# Shaping a minibinder against the HopJ effector

The target is a bacterial HopJ type III effector protein, or possibly one domain of it: MKAQIITLIQKLKDNSLPFKEVTEFIDTHYQHQPTAFKNGEAYNEAIQNQGSARVFAFAQLHDLGKEDTLHLFAEHYQSVLNNPEGTDHQNIRQFMAHGWPGVVFEGQALLPK

The starting design is a 76-residue minibinder: SLTPMQKKQKKMAKKLAKILRKMLKKLKKAKKKASKAGDTAQAAALDAEIQAVRSVLNPILLFLIYLNELDGEKDI

Here is the predicted structure of the unmutated complex.
Amino acid sequence: MKAQIITLIQKLKDNSLPFKEVTEFIDTHYQHQPTAFKNGEAYNEAIQNQGSARVFAFAQLHDLGKEDTLHLFAEHYQSVLNNPEGTDHQNIRQFMAHGWPGVVFEGQALLPK
Amino acid sequence: SLTPMQKKQKKMAKKLAKILRKMLKKLKKAKKKASKAGDTAQAAALDAEIQAVRSVLNPILLFLIYLNELDGEKDI
Repeated sequence: MKAQIITLIQKLKDNSLPFKEVTEFIDTHYQHQPTAFKNGEAYNEAIQNQGSARVFAFAQLHDLGKEDTLHLFAEHYQSVLNNPEGTDHQNIRQFMAHGWPGVVFEGQALLPK
Repeated sequence: SLTPMQKKQKKMAKKLAKILRKMLKKLKKAKKKASKAGDTAQAAALDAEIQAVRSVLNPILLFLIYLNELDGEKDI
């Protein structure tokens, strides 16, 4: 899987893949368990923002750095970069501000298939 | 927006999820106690019960996520 992840992130850094391709890749390899998590100052319930939950859990499982993890948000990360004074996409903005130390899951969000 | 039937389904799913989350909290507490006492057989049995409850809870939570997305909530 490591080579596939490297290729995925390279394409995302080239802005050549949408966020849907990221969630589909994760869902191919993992079973999603809706899970609550803290991200900086934001708290996400188990039925909220579970696309972000899958990204952060996936990146954590594969020891991805902050920058590579942000690129997994694809066009949504680009939207935040293009509007740095905005208040949308709080999970991206909180992760930009606080990084991995601010991310805490209440359980296991992804199970291996 | 949700149909009247979908609103009823959401209300029932929320009630069931609340019951199952309470059951999970109790089971996790009991497993932690058994583990501290060195009762590995009880901890394993409780872990099996936890997984069985999660197998019912997860589809309910995924359904609630689906209904929330139909109602315009964002995924990220």

The binder begins with two points of attachment. Its helix 2 lies across target Q33, P34, I47 and Q50, while I76, at the tip of its C-terminal tail, rests against target F19, F73 and H76.

Nothing here has been made or tested, so all structures and binding effects are predictions. Each step makes substitutions in the reference, the best design so far, and is judged against it.

## Helix 2 and the tail

Problem: Step 1 makes L61->M in helix 2, where the leucine sits against target P34 and I47. Is predicted binding increased, decreased or unchanged?

Solution: Decreased. Methionine keeps both partners and also reaches target A46. Its more flexible chain may cost more to hold still than the extra contact repays.

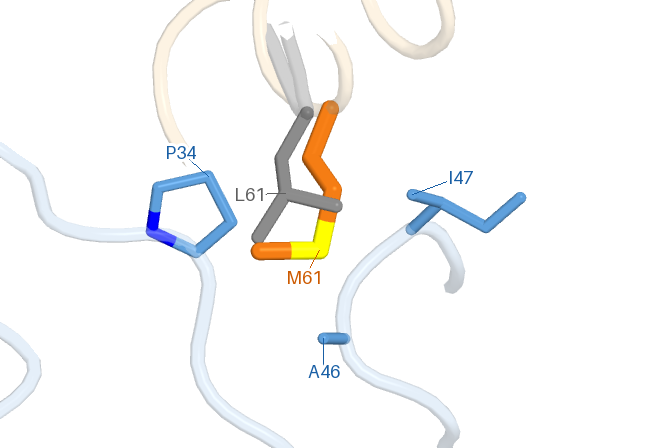
L61->M beside target P34, A46 and I47, with the old side chain gray, the new one orange and target residues blue. Only one of the repeated predictions is pictured each time, with dashes for its possible hydrogen bonds; the text follows the consensus of the predictions, so the two can differ.

Problem: Step 2 combines R54->F, L64->Y and N68->L in helix 2. Binder R54 leans on target Q33, L64 rests on target I47, and N68 just grazes it. What is the expected affinity change?

Solution: A predicted decrease. The new side chains keep the same partners, but the binder shifts. Binder R21 and E69 form salt bridges with target E45 and the target's own R54, and L62 meets target H32, while I65 leaves I47. No single substitution can be blamed.

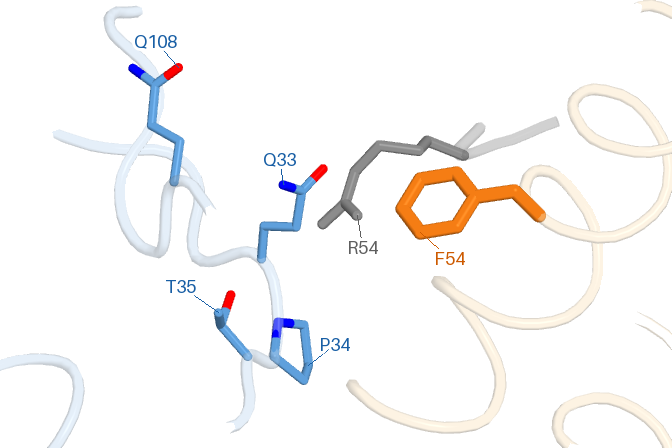
R54->F with target Q33, P34, T35 and Q108.

Problem: Step 3 makes D75->S in the tail, where the aspartate only brushes target N49. Would you expect this to destabilise the complex?

Solution: No, predicted stability stays about the same. Serine brushes N49 too, suggesting that the negative charge contributes little here. The starting design remains the reference.

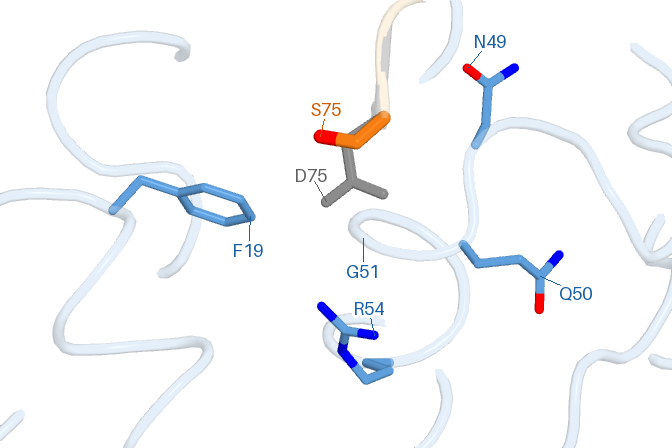
D75->S near target F19, N49, Q50 and G51.

Problem: Step 4 pairs L61->F with K74->E. The leucine contacts target P34 and I47, while the tail lysine has no steady partner. How would you classify the effect on predicted binding?

Solution: Greatly decreased, and the binder no longer has a reliable placement. The phenyl ring might crowd the surface, or the charge reversal might be responsible, but the two cannot be separated.

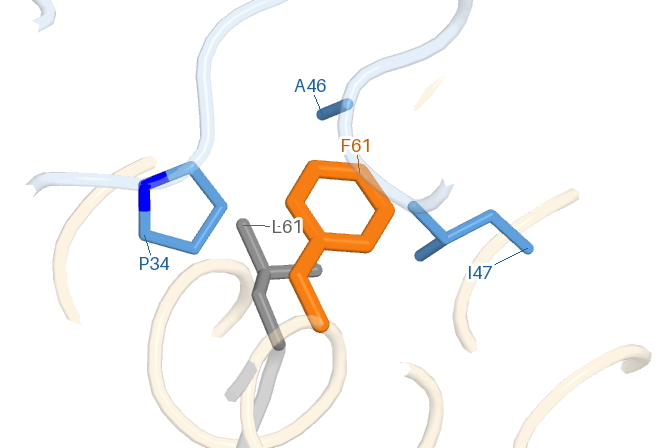
L61->F beside target P34, A46 and I47.

## The tail's side of the site

Problem: Step 5 makes K74->W alone, replacing that unengaged lysine. What affinity change is expected?

Solution: A large predicted decrease. Tryptophan lies against target F19, K20 and T23. Binder L62 gains target H32, E69 pairs with target R54, and the I76 backbone hydrogen-bonds to target N49. These gains do not explain the loss, though the bulky ring may force a less favorable arrangement.

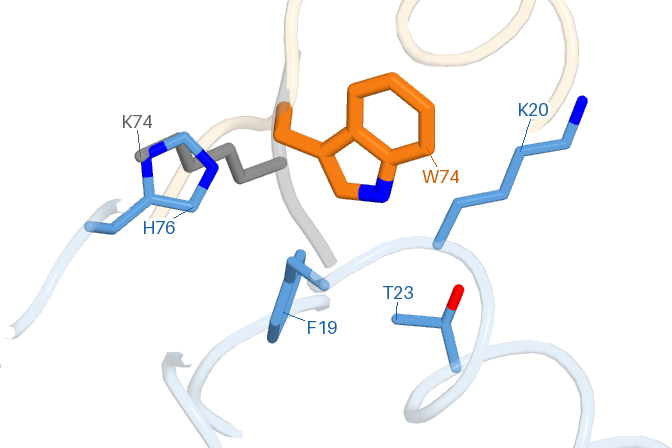
K74->W with target F19, K20, T23 and H76, the old binder overlaid on the new pose.

Problem: Step 6 makes D75->L, at the aspartate that skims target N49. Would you expect a less stable complex?

Solution: Yes, the complex is predicted to be destabilised. The leucine's backbone hydrogen-bonds to the backbone of target G51, but its side chain finds no packing partner. An exposed nonpolar group may be a cost that serine avoids.

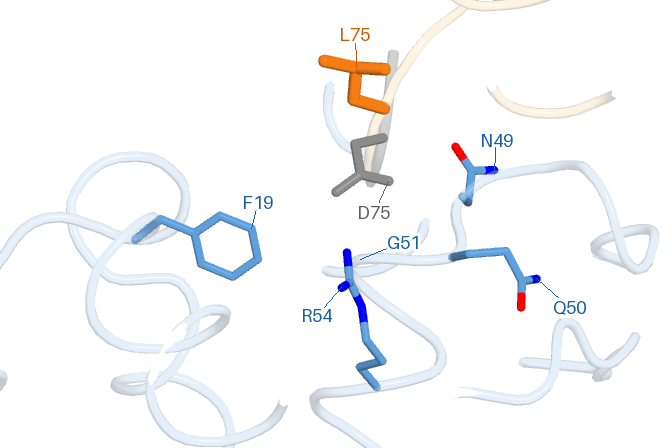
D75->L near target F19, N49, Q50 and G51.

Problem: Step 7 brings together R54->L, L64->F and D75->I. The old residues touch target Q33, I47 and, faintly, N49, respectively. Does predicted binding rise, fall or hold?

Solution: It falls sharply, with no dependable pose to inspect. All three replacements are hydrophobic, but their individual effects are unknown.

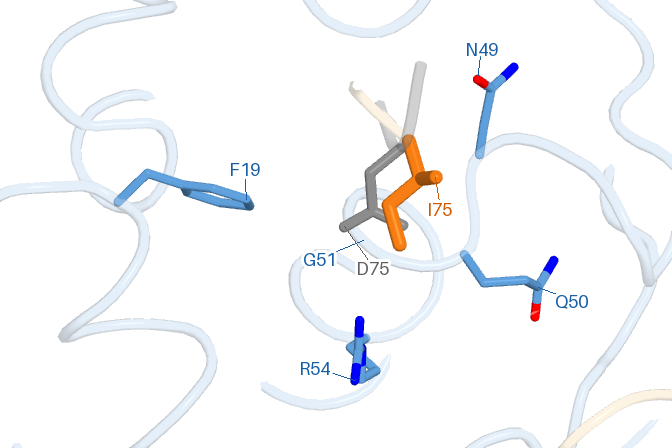
D75->I near target F19, N49, Q50 and G51.

## The two helices

Problem: Step 8 makes K28->Q in helix 1, where the lysine has no lasting contact with the target. What is the expected change in affinity?

Solution: A predicted increase. Glutamine hydrogen-bonds to the backbone of target E106. Binder R21 gains a hydrogen bond to target Y43 and a salt bridge with E106, and D75 settles against target G51. The neutral amide probably helps seat helix 1 along this edge. Q28 carries forward into the new reference.

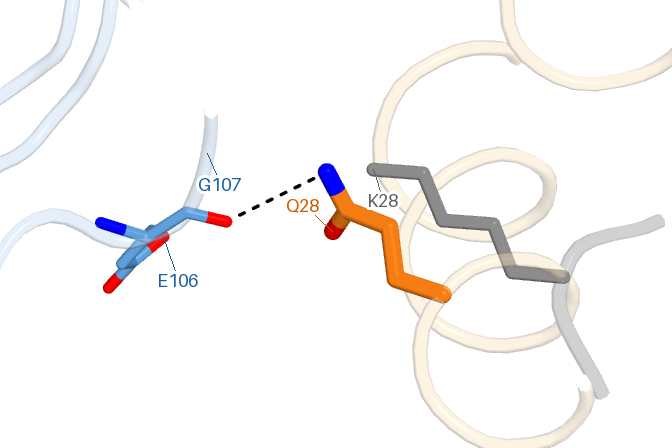
K28->Q beside target E106 and G107.

Problem: Step 9 combines Q28->R, L61->A and I76->L. Q28 bonds to the target's E106 backbone, L61 covers target P34 and I47, and I76 nestles among target F19, G51, H76 and H89. Should this destabilise the complex?

Solution: Yes, severely in the prediction, which yields no trustworthy pose. Three contact regions change together. Alanine plausibly leaves a gap over P34 and I47, but the other substitutions could matter as much.

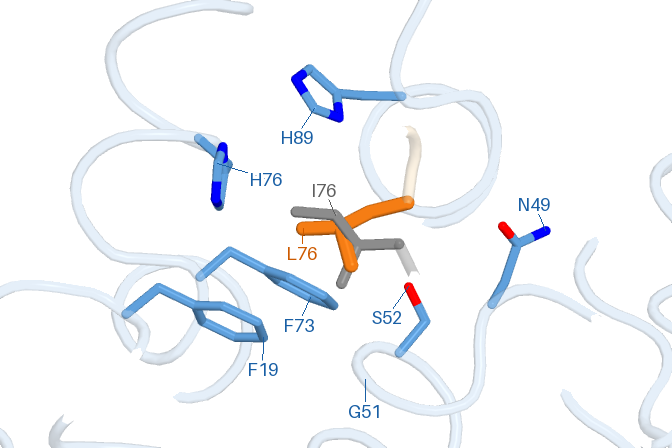
I76->L among target F19, G51, F73, H76 and H89.

Problem: Step 10 makes R54->F alone. In this reference, the binder's arginine rests on target Q33 and hydrogen-bonds to T35 and the P34 backbone. Is modelled binding increased, decreased or unchanged?

Solution: Decreased. Phenylalanine keeps the Q33 contact but cannot supply those hydrogen bonds. Binder R21 and Q28 also lose their links to target Y43 and E106, suggesting that a polar residue at 54 helps hold the wider pose.

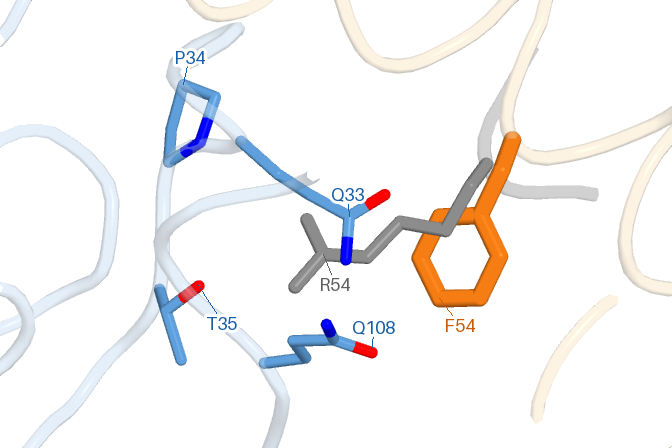
R54->F with target Q33, P34, T35 and Q108.

## The tail's pocket and the helical contacts

Problem: Step 11 makes I76->Y, replacing the isoleucine tucked against target F19, G51, H76 and H89. What should happen to affinity?

Solution: A large decrease is predicted. Tyrosine reaches target F73 and I92, and its backbone bonds to H89, Q90 and N91. Binder N68 and D75 gain hydrogen bonds too. However, binder R21, Q28 and R54 lose theirs to target Y43, E106 and P34, respectively. Accommodating the ring seems to pull the helices out of position.

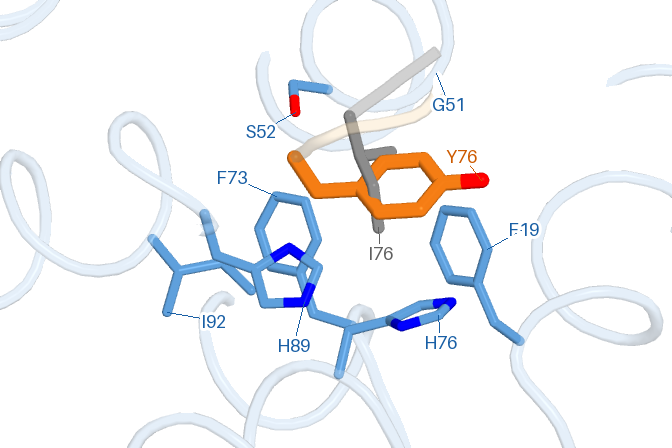
I76->Y among target F19, F73, H76, H89 and I92.

Problem: Step 12 combines R21->A, K74->P and D75->I. R21 bonds to target Y43 and E106, and K74 grazes target N49. D75 lies on target G51, making backbone hydrogen bonds with Q50, G51 and S52. Would you expect destabilisation?

Solution: No, the complex is predicted to be stabilised. Alanine gives up the arginine's contacts, and proline still only grazes N49. Isoleucine keeps the G51 backbone bond and, unlike leucine in step 6, packs against target F19. Proline may stiffen the tail in a shape that allows this, though the credit belongs to the set. All three enter the reference.

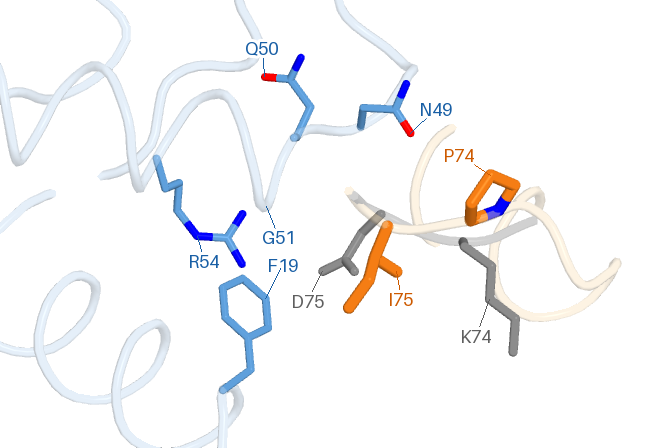
D75->I and K74->P near target F19, N49, Q50 and G51.

Problem: Step 13 makes L62->D and I76->D. L62 rests on target P34, and I76 fills the pocket of target F19, G51, F73, H76 and H89. Which way, if any, does predicted binding move?

Solution: Steeply down. D62 still touches P34, but D76 merely skims nearby residues and abandons the aromatic packing. Binder I75 loses target F19, N58 its packing on Q33, and I65 its contact with Q50. Charge probably suits these nonpolar surfaces poorly, although neither substitution is tried alone.

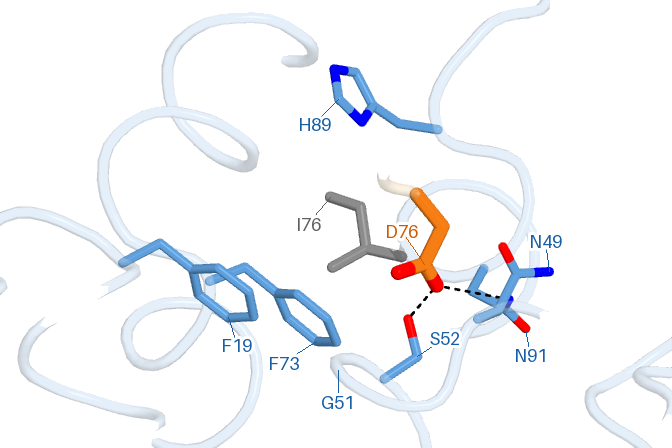
I76->D near target F19, N49, G51, S52, H89 and N91.

Problem: Step 14 combines K25->H, L61->M and I76->L. K25 forms a salt bridge with target E106, L61 contacts target P34 and I47, and I76 occupies its pocket. What is the expected affinity change?

Solution: A predicted decrease. H25 has no steady partner, and binder Q28 loses its E106 hydrogen bond. M61 again adds target A46, while L76 keeps the pocket apart from H89. Methionine is unfavorable alone in step 1, and the lost contacts may add to the cost.

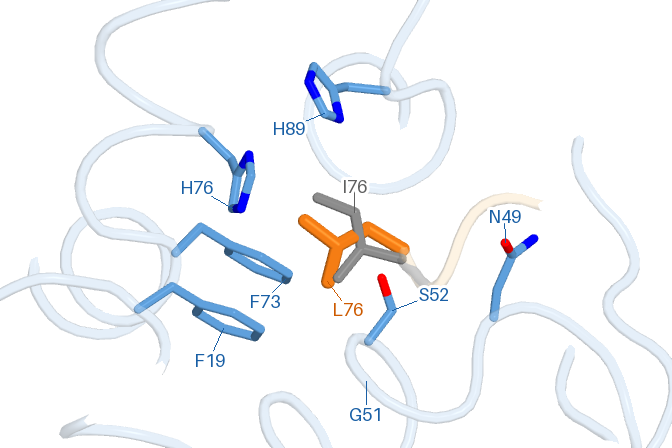
I76->L among target F19, G51, F73, H76 and H89.

## Around target P34

Problem: Step 15 pairs R54->Q with L62->Y. Binder R54 touches target Q33 and hydrogen-bonds to P34 and T35, while L62 lies against P34. Is the complex likely to be destabilised?

Solution: No, computed stability is roughly unchanged. Q54 keeps only Q33, but Y62 retains P34 and both stacks against and hydrogen-bonds to target H32. Binder N68 gains a bond to the target's I47 backbone, while Q28 loses its E106 bond, and N58 and I65 lose packing on Q33 and Q50. Gains and losses appear to cancel, and the reference stands.

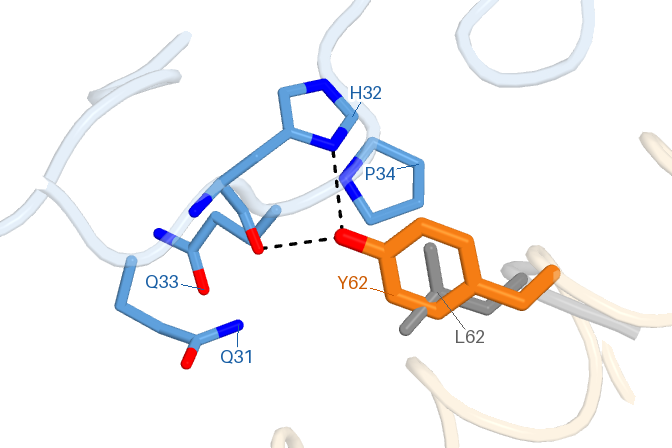
L62->Y with target Q31, H32, Q33 and P34.

Problem: Step 16 makes I19->P and L61->H. I19, in helix 1, has no steady target contact, and L61 sits on target P34 and I47. Is predicted binding increased, decreased or unchanged?

Solution: Greatly increased. H61 keeps the leucine's partners, and P19 stays clear of the target. Binder K32 gains a hydrogen bond to the backbone of target F105, while Q28 loses its E106 bond and N58 its packing on Q33. These contacts hardly explain so large a gain. Proline may bend helix 1 usefully, or histidine's compact, polar ring may suit this surface. Both carry forward.

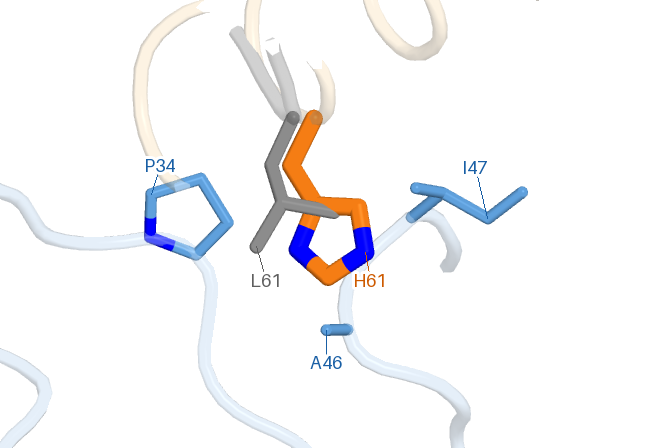
L61->H beside target P34, A46 and I47.

## What this target wants

The best design comes from step 16 and carries I19->P, R21->A, K28->Q, L61->H, K74->P and D75->I: SLTPMQKKQKKMAKKLAKPLAKMLKKLQKAKKKASKAGDTAQAAALDAEIQAVRSVLNPIHLFLIYLNELDGEPII

Its interface is confidently modelled, and its predicted binding is far better than the starting design's.

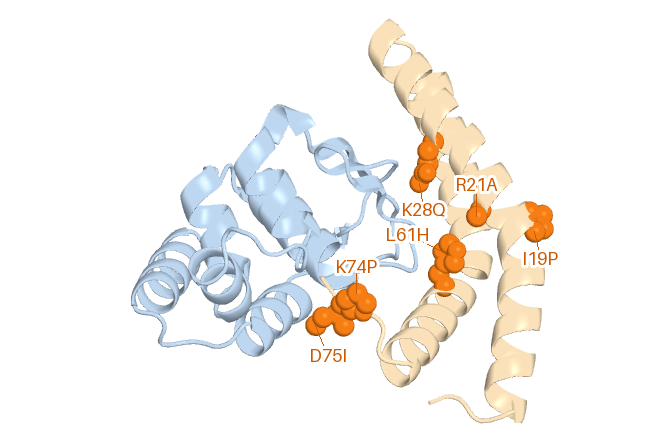
The final complex, with the target pale blue, the binder pale orange and side chains that differ from the start as orange spheres.

The predictions favor a helix 2 that covers target P34 and I47 using binder H61, L62, L64 and I65, with R54 and N58 supplying hydrogen bonds along target Q33 to T35. Position 61 fares best as histidine, in company with P19. Methionine there and phenylalanine at 54 are each unfavorable alone, whereas Q54 with Y62 is tolerated.

On helix 1, they favor polar side chains facing target F105 and E106: K25 for a salt bridge, Q28 against E106, and K32 for a backbone hydrogen bond.

In the tail, they favor P74 and I75, introduced alongside A21, with isoleucine at 76 in the aromatic pocket of target F19, F73, H76 and H89. Large rings at binder 74 or 76 are best avoided, as is aspartate at both 62 and 76. Those rings gain contacts yet weaken predicted binding, so a useful side chain must also fit the pose of the whole binder.